The target is a DUF4783 domain-containing protein from Sphingobacteriaceae.

Target sequence: MCRLKNRIKFPLWHTFRTMCTDMRAKFFLLVVFLLMGVSNSGAQQTDLIDSLARYFRAADAAKIADEFSSKLQLNILDEESVYSNAQAEQIMRDFLSKNKPVSVKIISRLSSNPSYKLAVLSMVTGKDKFRISISLSSSGTRFLIKEMRIEYDKQ

Starting minibinder: MEEELREVLRELEEILSGGLSAEEMMMRHMKVSPRIGSLIARAQREGLEEEEEVMRLFRRIRTAMIKIMMESPHQ

The two are predicted to dock like this:
Amino acid sequence: MCRLKNRIKFPLWHTFRTMCTDMRAKFFLLVVFLLMGVSNSGAQQTDLIDSLARYFRAADAAKIADEFSSKLQLNILDEESVYSNAQAEQIMRDFLSKNKPVSVKIISRLSSNPSYKLAVLSMVTGKDKFRISISLSSSGTRFLIKEMRIEYDKQ
Amino acid sequence: MEEELREVLRELEEILSGGLSAEEMMMRHMKVSPRIGSLIARAQREGLEEEEEVMRLFRRIRTAMIKIMMESPHQ
């Protein structure tokens, strides 16, 4: 009944585990238990996508812009252009001041590839509901937003 | 670089238009994903990220990927 047979992150990975004997009891005890206790699907710490959802909930344009690349493609309500980080921050600040978030949820994410991440957020405001699509690319040791699209959510 | 990006874009558009089940779309997307990652890294190394046509192609690729993600199961 040792834990690891409970749930599998991947459909078939769980069945490979053969019984370990002595080395695992000592050598990787801490690593295995940390994996079981800390991460359920492998991820652990604050995911950048989870942080972005929090920043949108707080209408914190500055923190959102900290995750922008130096230039990014921004499409807000069908107005699309390439902006500098500073320009995009001002646009985001203006948008969020006019559309104050009531709730923000992560609808979907794809973050398994080492070179890029994708996220779709739903943001409800007092008058409108928006869908926010965020594309991030790896840059050095972190991910930066290369494209963001905000559109009215149709249902 | 541009030809490779167009090939990837075409492949993604075929996934969207092919009448595939959500599971099949996810499988095909996962097969293309490493190539997309490789092209992103190469564009960074070669300083091509700001080339107008390269930016356009990557934008269309990202849009297609978001659509596939929205139309396939997440879990």

All structures and binding outcomes here are computational estimates, and none has been measured.

Step 1 is I36->S/I40->V, and the predicted change in binding is a decrease. Both isoleucines sit on binder helix 2, against the ring of target Y116. S36 still touches that ring, but V40 rests on target S115 instead. Elsewhere, binder E50 loses its salt bridge to target K71, and binder M69 leaves target A119. The smaller side chains probably cover the tyrosine less well, though their effects can't be separated.

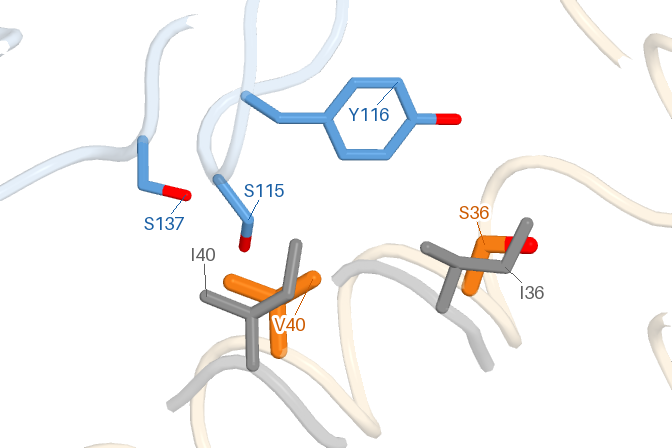
I36->S/I40->V beside target S115, Y116 and S137, with old side chains in gray, new ones in orange and target residues in blue. In every panel, a dashed line is a polar contact in that particular model; only those that persist from model to model count as bonds in the text.

In step 2, the Q44->K/E50->D/R59->F variant is predicted to be less able to bind. K44 keeps the hydrogen bond to the backbone of target S138, while D50 pairs with target K146 instead of K71. On helix 3, F59 lies across target Q73, E80, E147 and R149, giving up the arginine's salt bridge to E80. An aromatic ring may be a poor partner for such a polar patch, but the other mutations could also contribute.

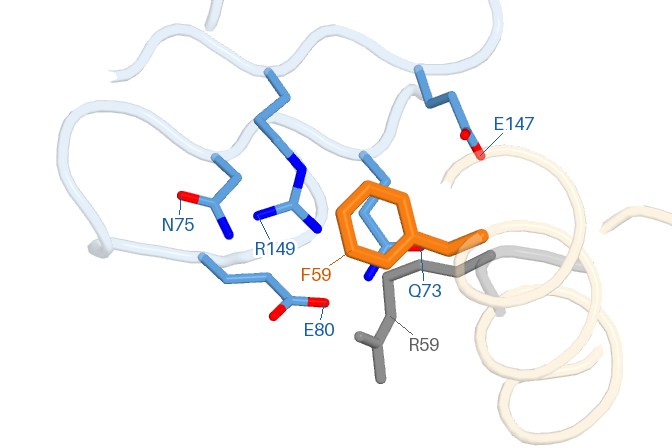
R59->F with target Q73, N75, E80, E147 and R149.

Swap in G37->A for step 3 and the modelled binding ends up weaker. This helix 2 glycine makes a backbone hydrogen bond to target S115, whereas alanine only grazes target N113, S115 and Y116. Alanine usually suits a helix better than glycine, so my guess is that the target loop comes too close to leave room for a methyl group.

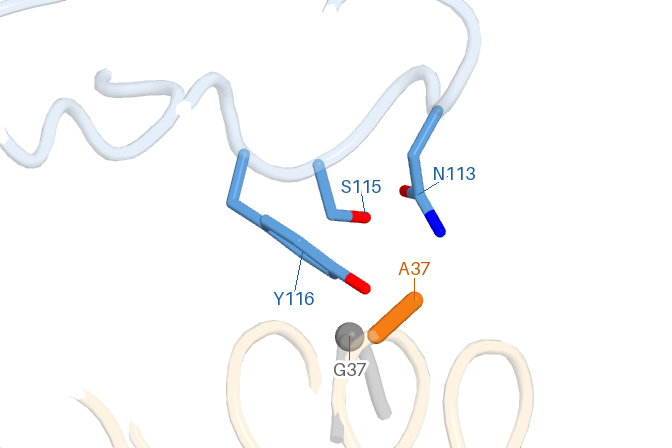
G37->A next to target N113, S115 and Y116.

Step 4 tries M30->L/R59->S, and the computed effect on binding is a large increase. Neither methionine nor leucine at binder position 30, on helix 2, makes a steady target contact at this stage. R59 lies against target Q73 and pairs with E80, while the much shorter S59 hydrogen-bonds to target E147. Binder M55 now reaches target Q73 and binder M70 reaches target I107, although the bond from binder G37 to target S115 goes.

Removing a bulky side chain may let helix 3 settle more comfortably on the target's strands, even at the price of a salt bridge. L30 could share the credit, and both mutations enter the baseline, the design that later steps build on.

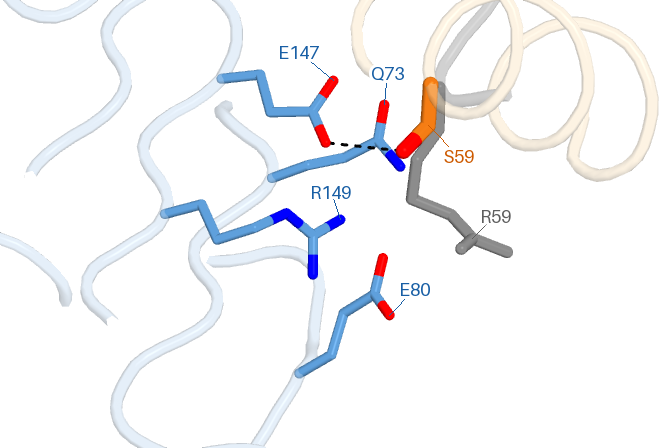
R59->S among target Q73, E80, E147 and R149.

The step 5 variant, P34->F/E49->Q/E50->G, is expected to be far less able to bind. In the baseline, P34 on helix 2 just brushes target N113, and the loop glutamates E49 and E50 pair with target K146 and K71. The variant can't be placed reliably on the target, so its contacts are unknown. Losing the acids that face those lysines is one plausible cause, and reshaping helix 2 is another.

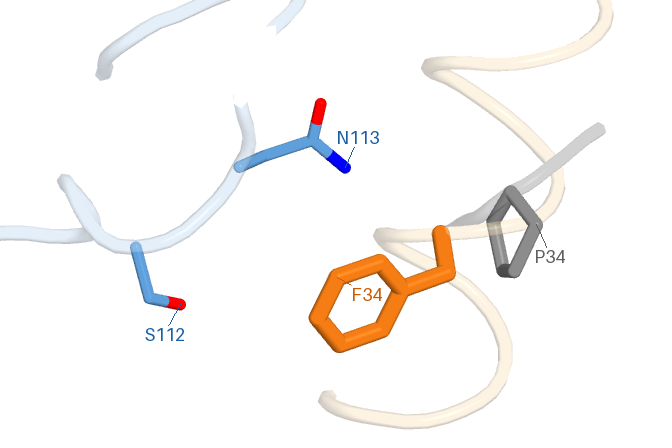
P34->F near target S112 and N113.

Put in I40->L/S59->Q at step 6 and you get a much weaker predicted binder. L40 shifts from target Y116 to S115, as valine does in step 1. Q59 hydrogen-bonds to target Q73 and E80 in place of E147, while binder M55 loses target Q73 and V82, and binder E50 loses target K71. That fits a preference for isoleucine at 40, a small residue at 59, or both.

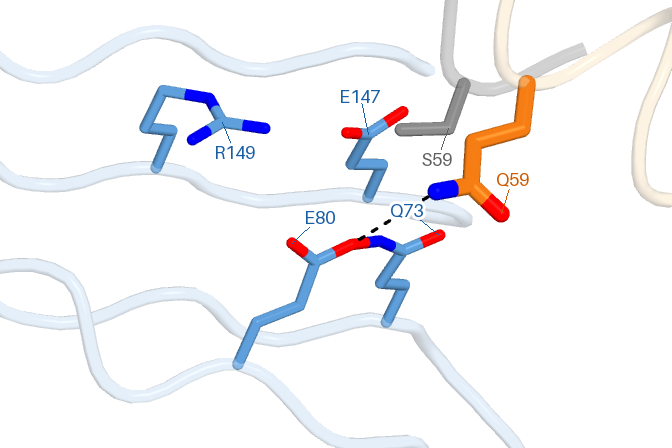
S59->Q with target Q73, E80, E147 and R149.

For step 7, E50->Q/R62->E/I66->M, the prediction is a large drop in binding. R62 on helix 3 lies over target S135 and forms a salt bridge with E147. E62 finds new bonds to target S135 and K146, but puts a negative charge beside E147. Q50 gives up the salt bridge to target K71, and binder M55 again loses its packing. M66 fits more closely against target L118, S133 and S135 than the isoleucine does, so I suspect the charge changes outweigh any benefit there.

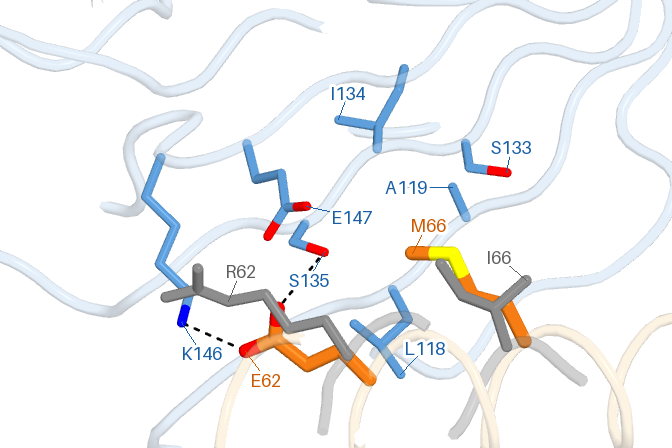
R62->E/I66->M facing target L118, S133, S135, K146 and E147.

Step 8's E50->L/R62->H/M69->P is predicted to leave the design much less able to bind. No trustworthy bound arrangement emerges, so we can only reason from what is removed: the charges paired with target K71 and E147, and a methionine spanning target S108, R109, L110 and L118. Proline also lacks the backbone NH used in helical hydrogen bonding and may distort helix 3.

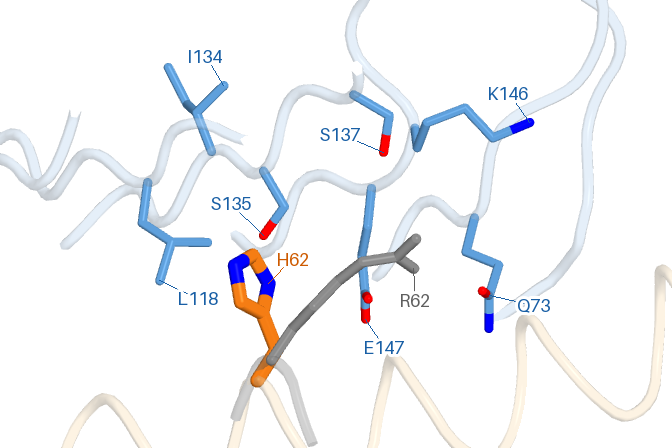
R62->H, with the variant overlaid on the earlier design's pose, near target S135, K146 and E147.

Make A41->Q in step 9 and the binder comes out stronger in the model. The helix 2 alanine has no lasting contact with the target, while glutamine reaches target S115 and hydrogen-bonds to it. This is a lone mutation, and giving that loop serine a polar partner is the likely explanation. Q41 joins the baseline.

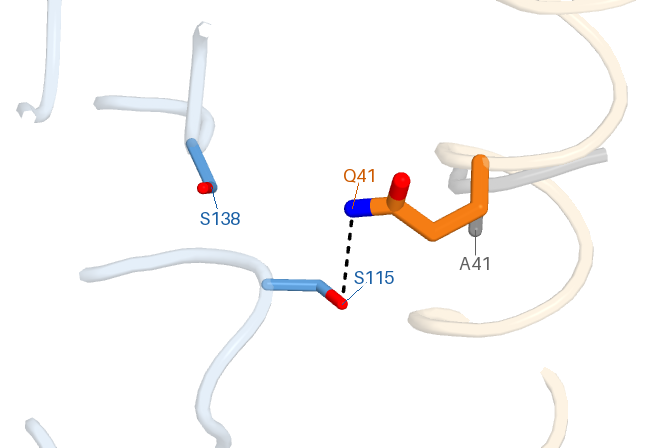
A41->Q beside target S115 and S138.

Step 10 is R56->H, with essentially no predicted change in binding. Neither side chain at this helix 3 position engages the target consistently, which presumably explains the indifference. The baseline keeps R56.

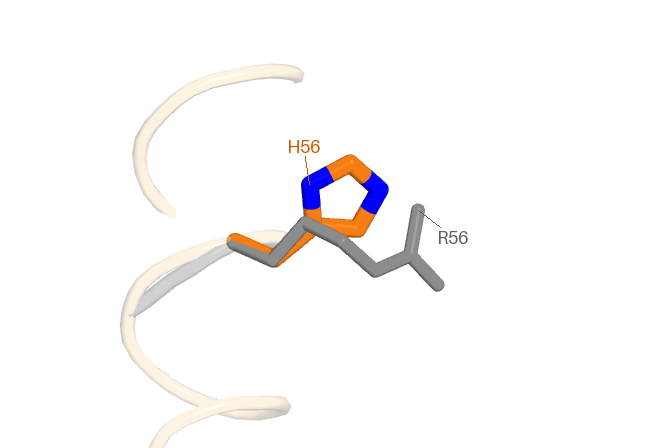
R56->H, with the old binder overlaid on the new pose and no target residue close enough to draw.

In step 11, V32->L/Q41->N/M65->E is expected to make the design better able to bind. Position 32 on helix 2 has no steady target contact either way, and N41 preserves the bond to target S115 with a shorter amide. On helix 3, E65 keeps the methionine's packing against target Y116 and L118 and adds a hydrogen bond to Y116. Binder M70 also picks up target R131.

Glutamate plausibly suits this spot because its methylene groups can pack while its carboxylate accepts a bond from the tyrosine hydroxyl. It isn't tested alone, however, and all three mutations carry forward.

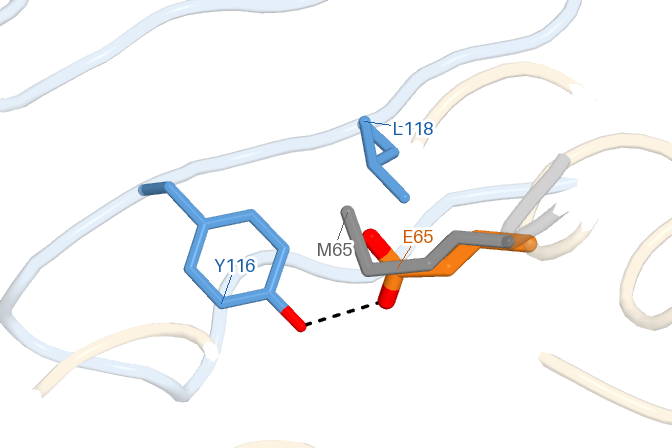
M65->E against target Y116 and L118.

Swap in S33->H/Q75->Y for step 12 and predicted binding ends up far weaker. S33 on helix 2 hydrogen-bonds to target N113 and Y116. Histidine packs among target L110, N113, Y116 and L118 and bonds to the Y116 backbone, but the serine's bonds to N113 are gone. At the binder's tail, Y75 rests on target L110, which glutamine only skims. The added packing apparently can't replace a small, well-placed hydroxyl, though the tyrosine may carry its own cost.

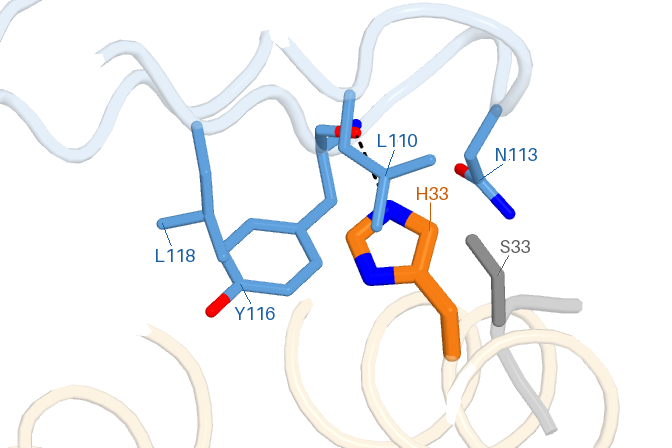
S33->H among target L110, N113, Y116 and L118.

Step 13 brings E65->Y/I66->N/H74->E, and the computed result is a steep decrease in binding. In the baseline, E65 bonds to target Y116, I66 covers target L118, V120 and S133, and H74 in the tail lightly touches target S108 and R109. The variant's placement is too uncertain to read contacts from. A polar asparagine on that largely hydrophobic patch is a reasonable suspect, as is crowding from Y65.

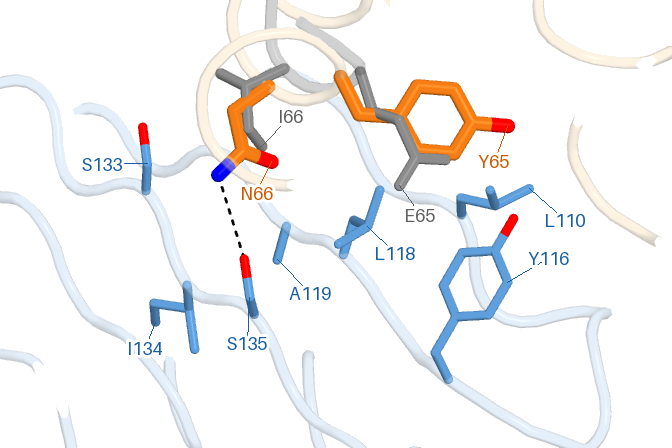
E65->Y/I66->N with target L110, Y116, L118, S133 and S135.

The I40->L/Q75->E variant of step 14 is modelled as far less able to bind. L40 only grazes target Y116 and S137, and E75 loses the tail's faint contact with target R109 and L110. Since the tail contributes so little contact, I lean toward position 40 as the cause. Leucine has the same atoms as isoleucine but branches differently, and every replacement tried here loosens the contact with target Y116.

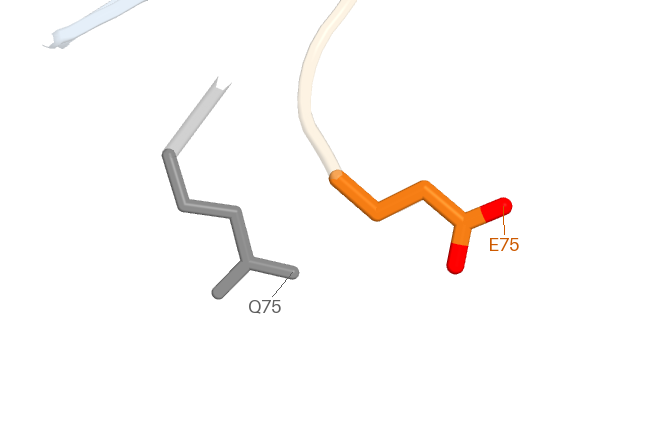
Q75->E, with the old binder superimposed on the new pose and no target residue near enough to show.

Introduce E49->L/M70->Q at step 15 and the binder is predicted to end up weaker. L49 can't form the loop's salt bridge to target K146. On helix 3, Q70 still touches target V120 and R131 but loses I107. Binder Q44 also loses its bond to target S138, and binder R62 comes off target S135. Either the missing charge or the reduced hydrophobic cover could be responsible.

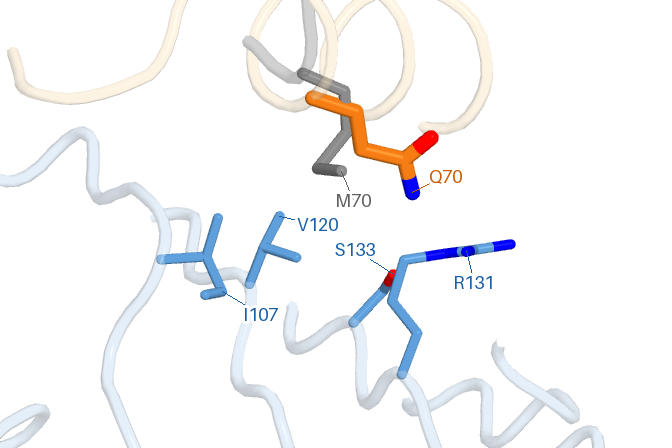
M70->Q near target I107, V120, R131 and S133.

Step 16 is G37->T/E50->W, for which the expected change in binding is a large decrease. By now E50 only brushes target K71, whereas tryptophan spreads over target K71, L72, V82 and K146. T37 gains a hydrogen bond to target N113, which glycine hardly touches. However, binder S33 loses its backbone bond to N113 and its bond to target Y116, and binder Q44 loses target S138. Together with step 3, this suggests that a side chain at 37 disturbs the seating of helix 2.

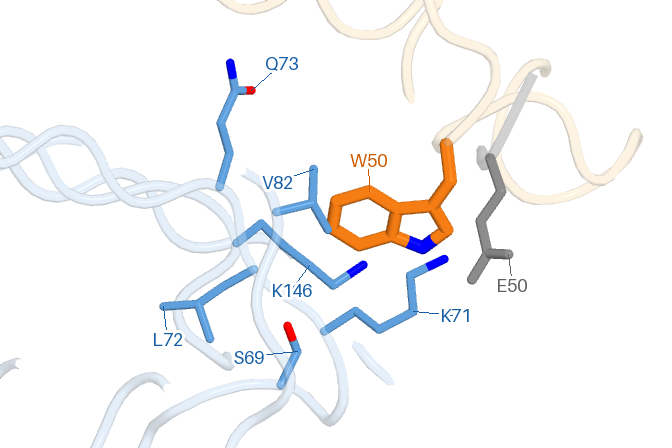
E50->W with target K71, L72, V82 and K146.

The best design overall is the one from step 11. It carries M30->L/V32->L/A41->N/R59->S/M65->E and is predicted to bind far better than the start, with a confidently modelled interface.

Final sequence: MEEELREVLRELEEILSGGLSAEEMMMRHLKLSPRIGSLINRAQREGLEEEEEVMRLFSRIRTAEIKIMMESPHQ

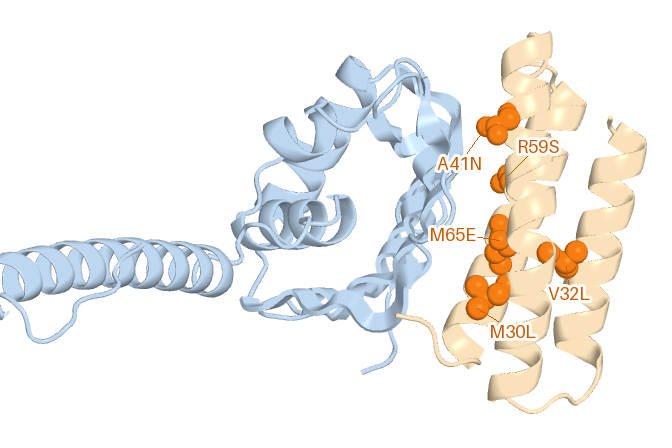
The whole final complex, with the target in pale blue, the binder in pale orange and side chains that differ from the start as orange spheres.

On binder helix 2, the predictions favor a close fit around target N113, S115 and Y116. That means serine at 33, glycine at 37, isoleucines at 36 and 40 against the tyrosine, and an amide at 41 for S115. Binder Q44 bonds to the backbone of target S138, and binder L30 ends up against target L110.

On helix 3, they favor hydrophobic I66, M69 and M70 over the target strands carrying I107, L110, L118 and V120. Alongside these go binder E65 for target Y116, and a small polar S59 and positive R62 for target E147. In the binder's loop, an acid at 49 complements target K146.

The predictions argue against bulk at binder positions 33, 37 and 59, an acid at 62, polar replacements at 66 or 70, proline at 69, and stripping the loop of its acids. Of these preferences, only those at 37 and 41 rest on single mutations, so treat the others as inferences from combined changes.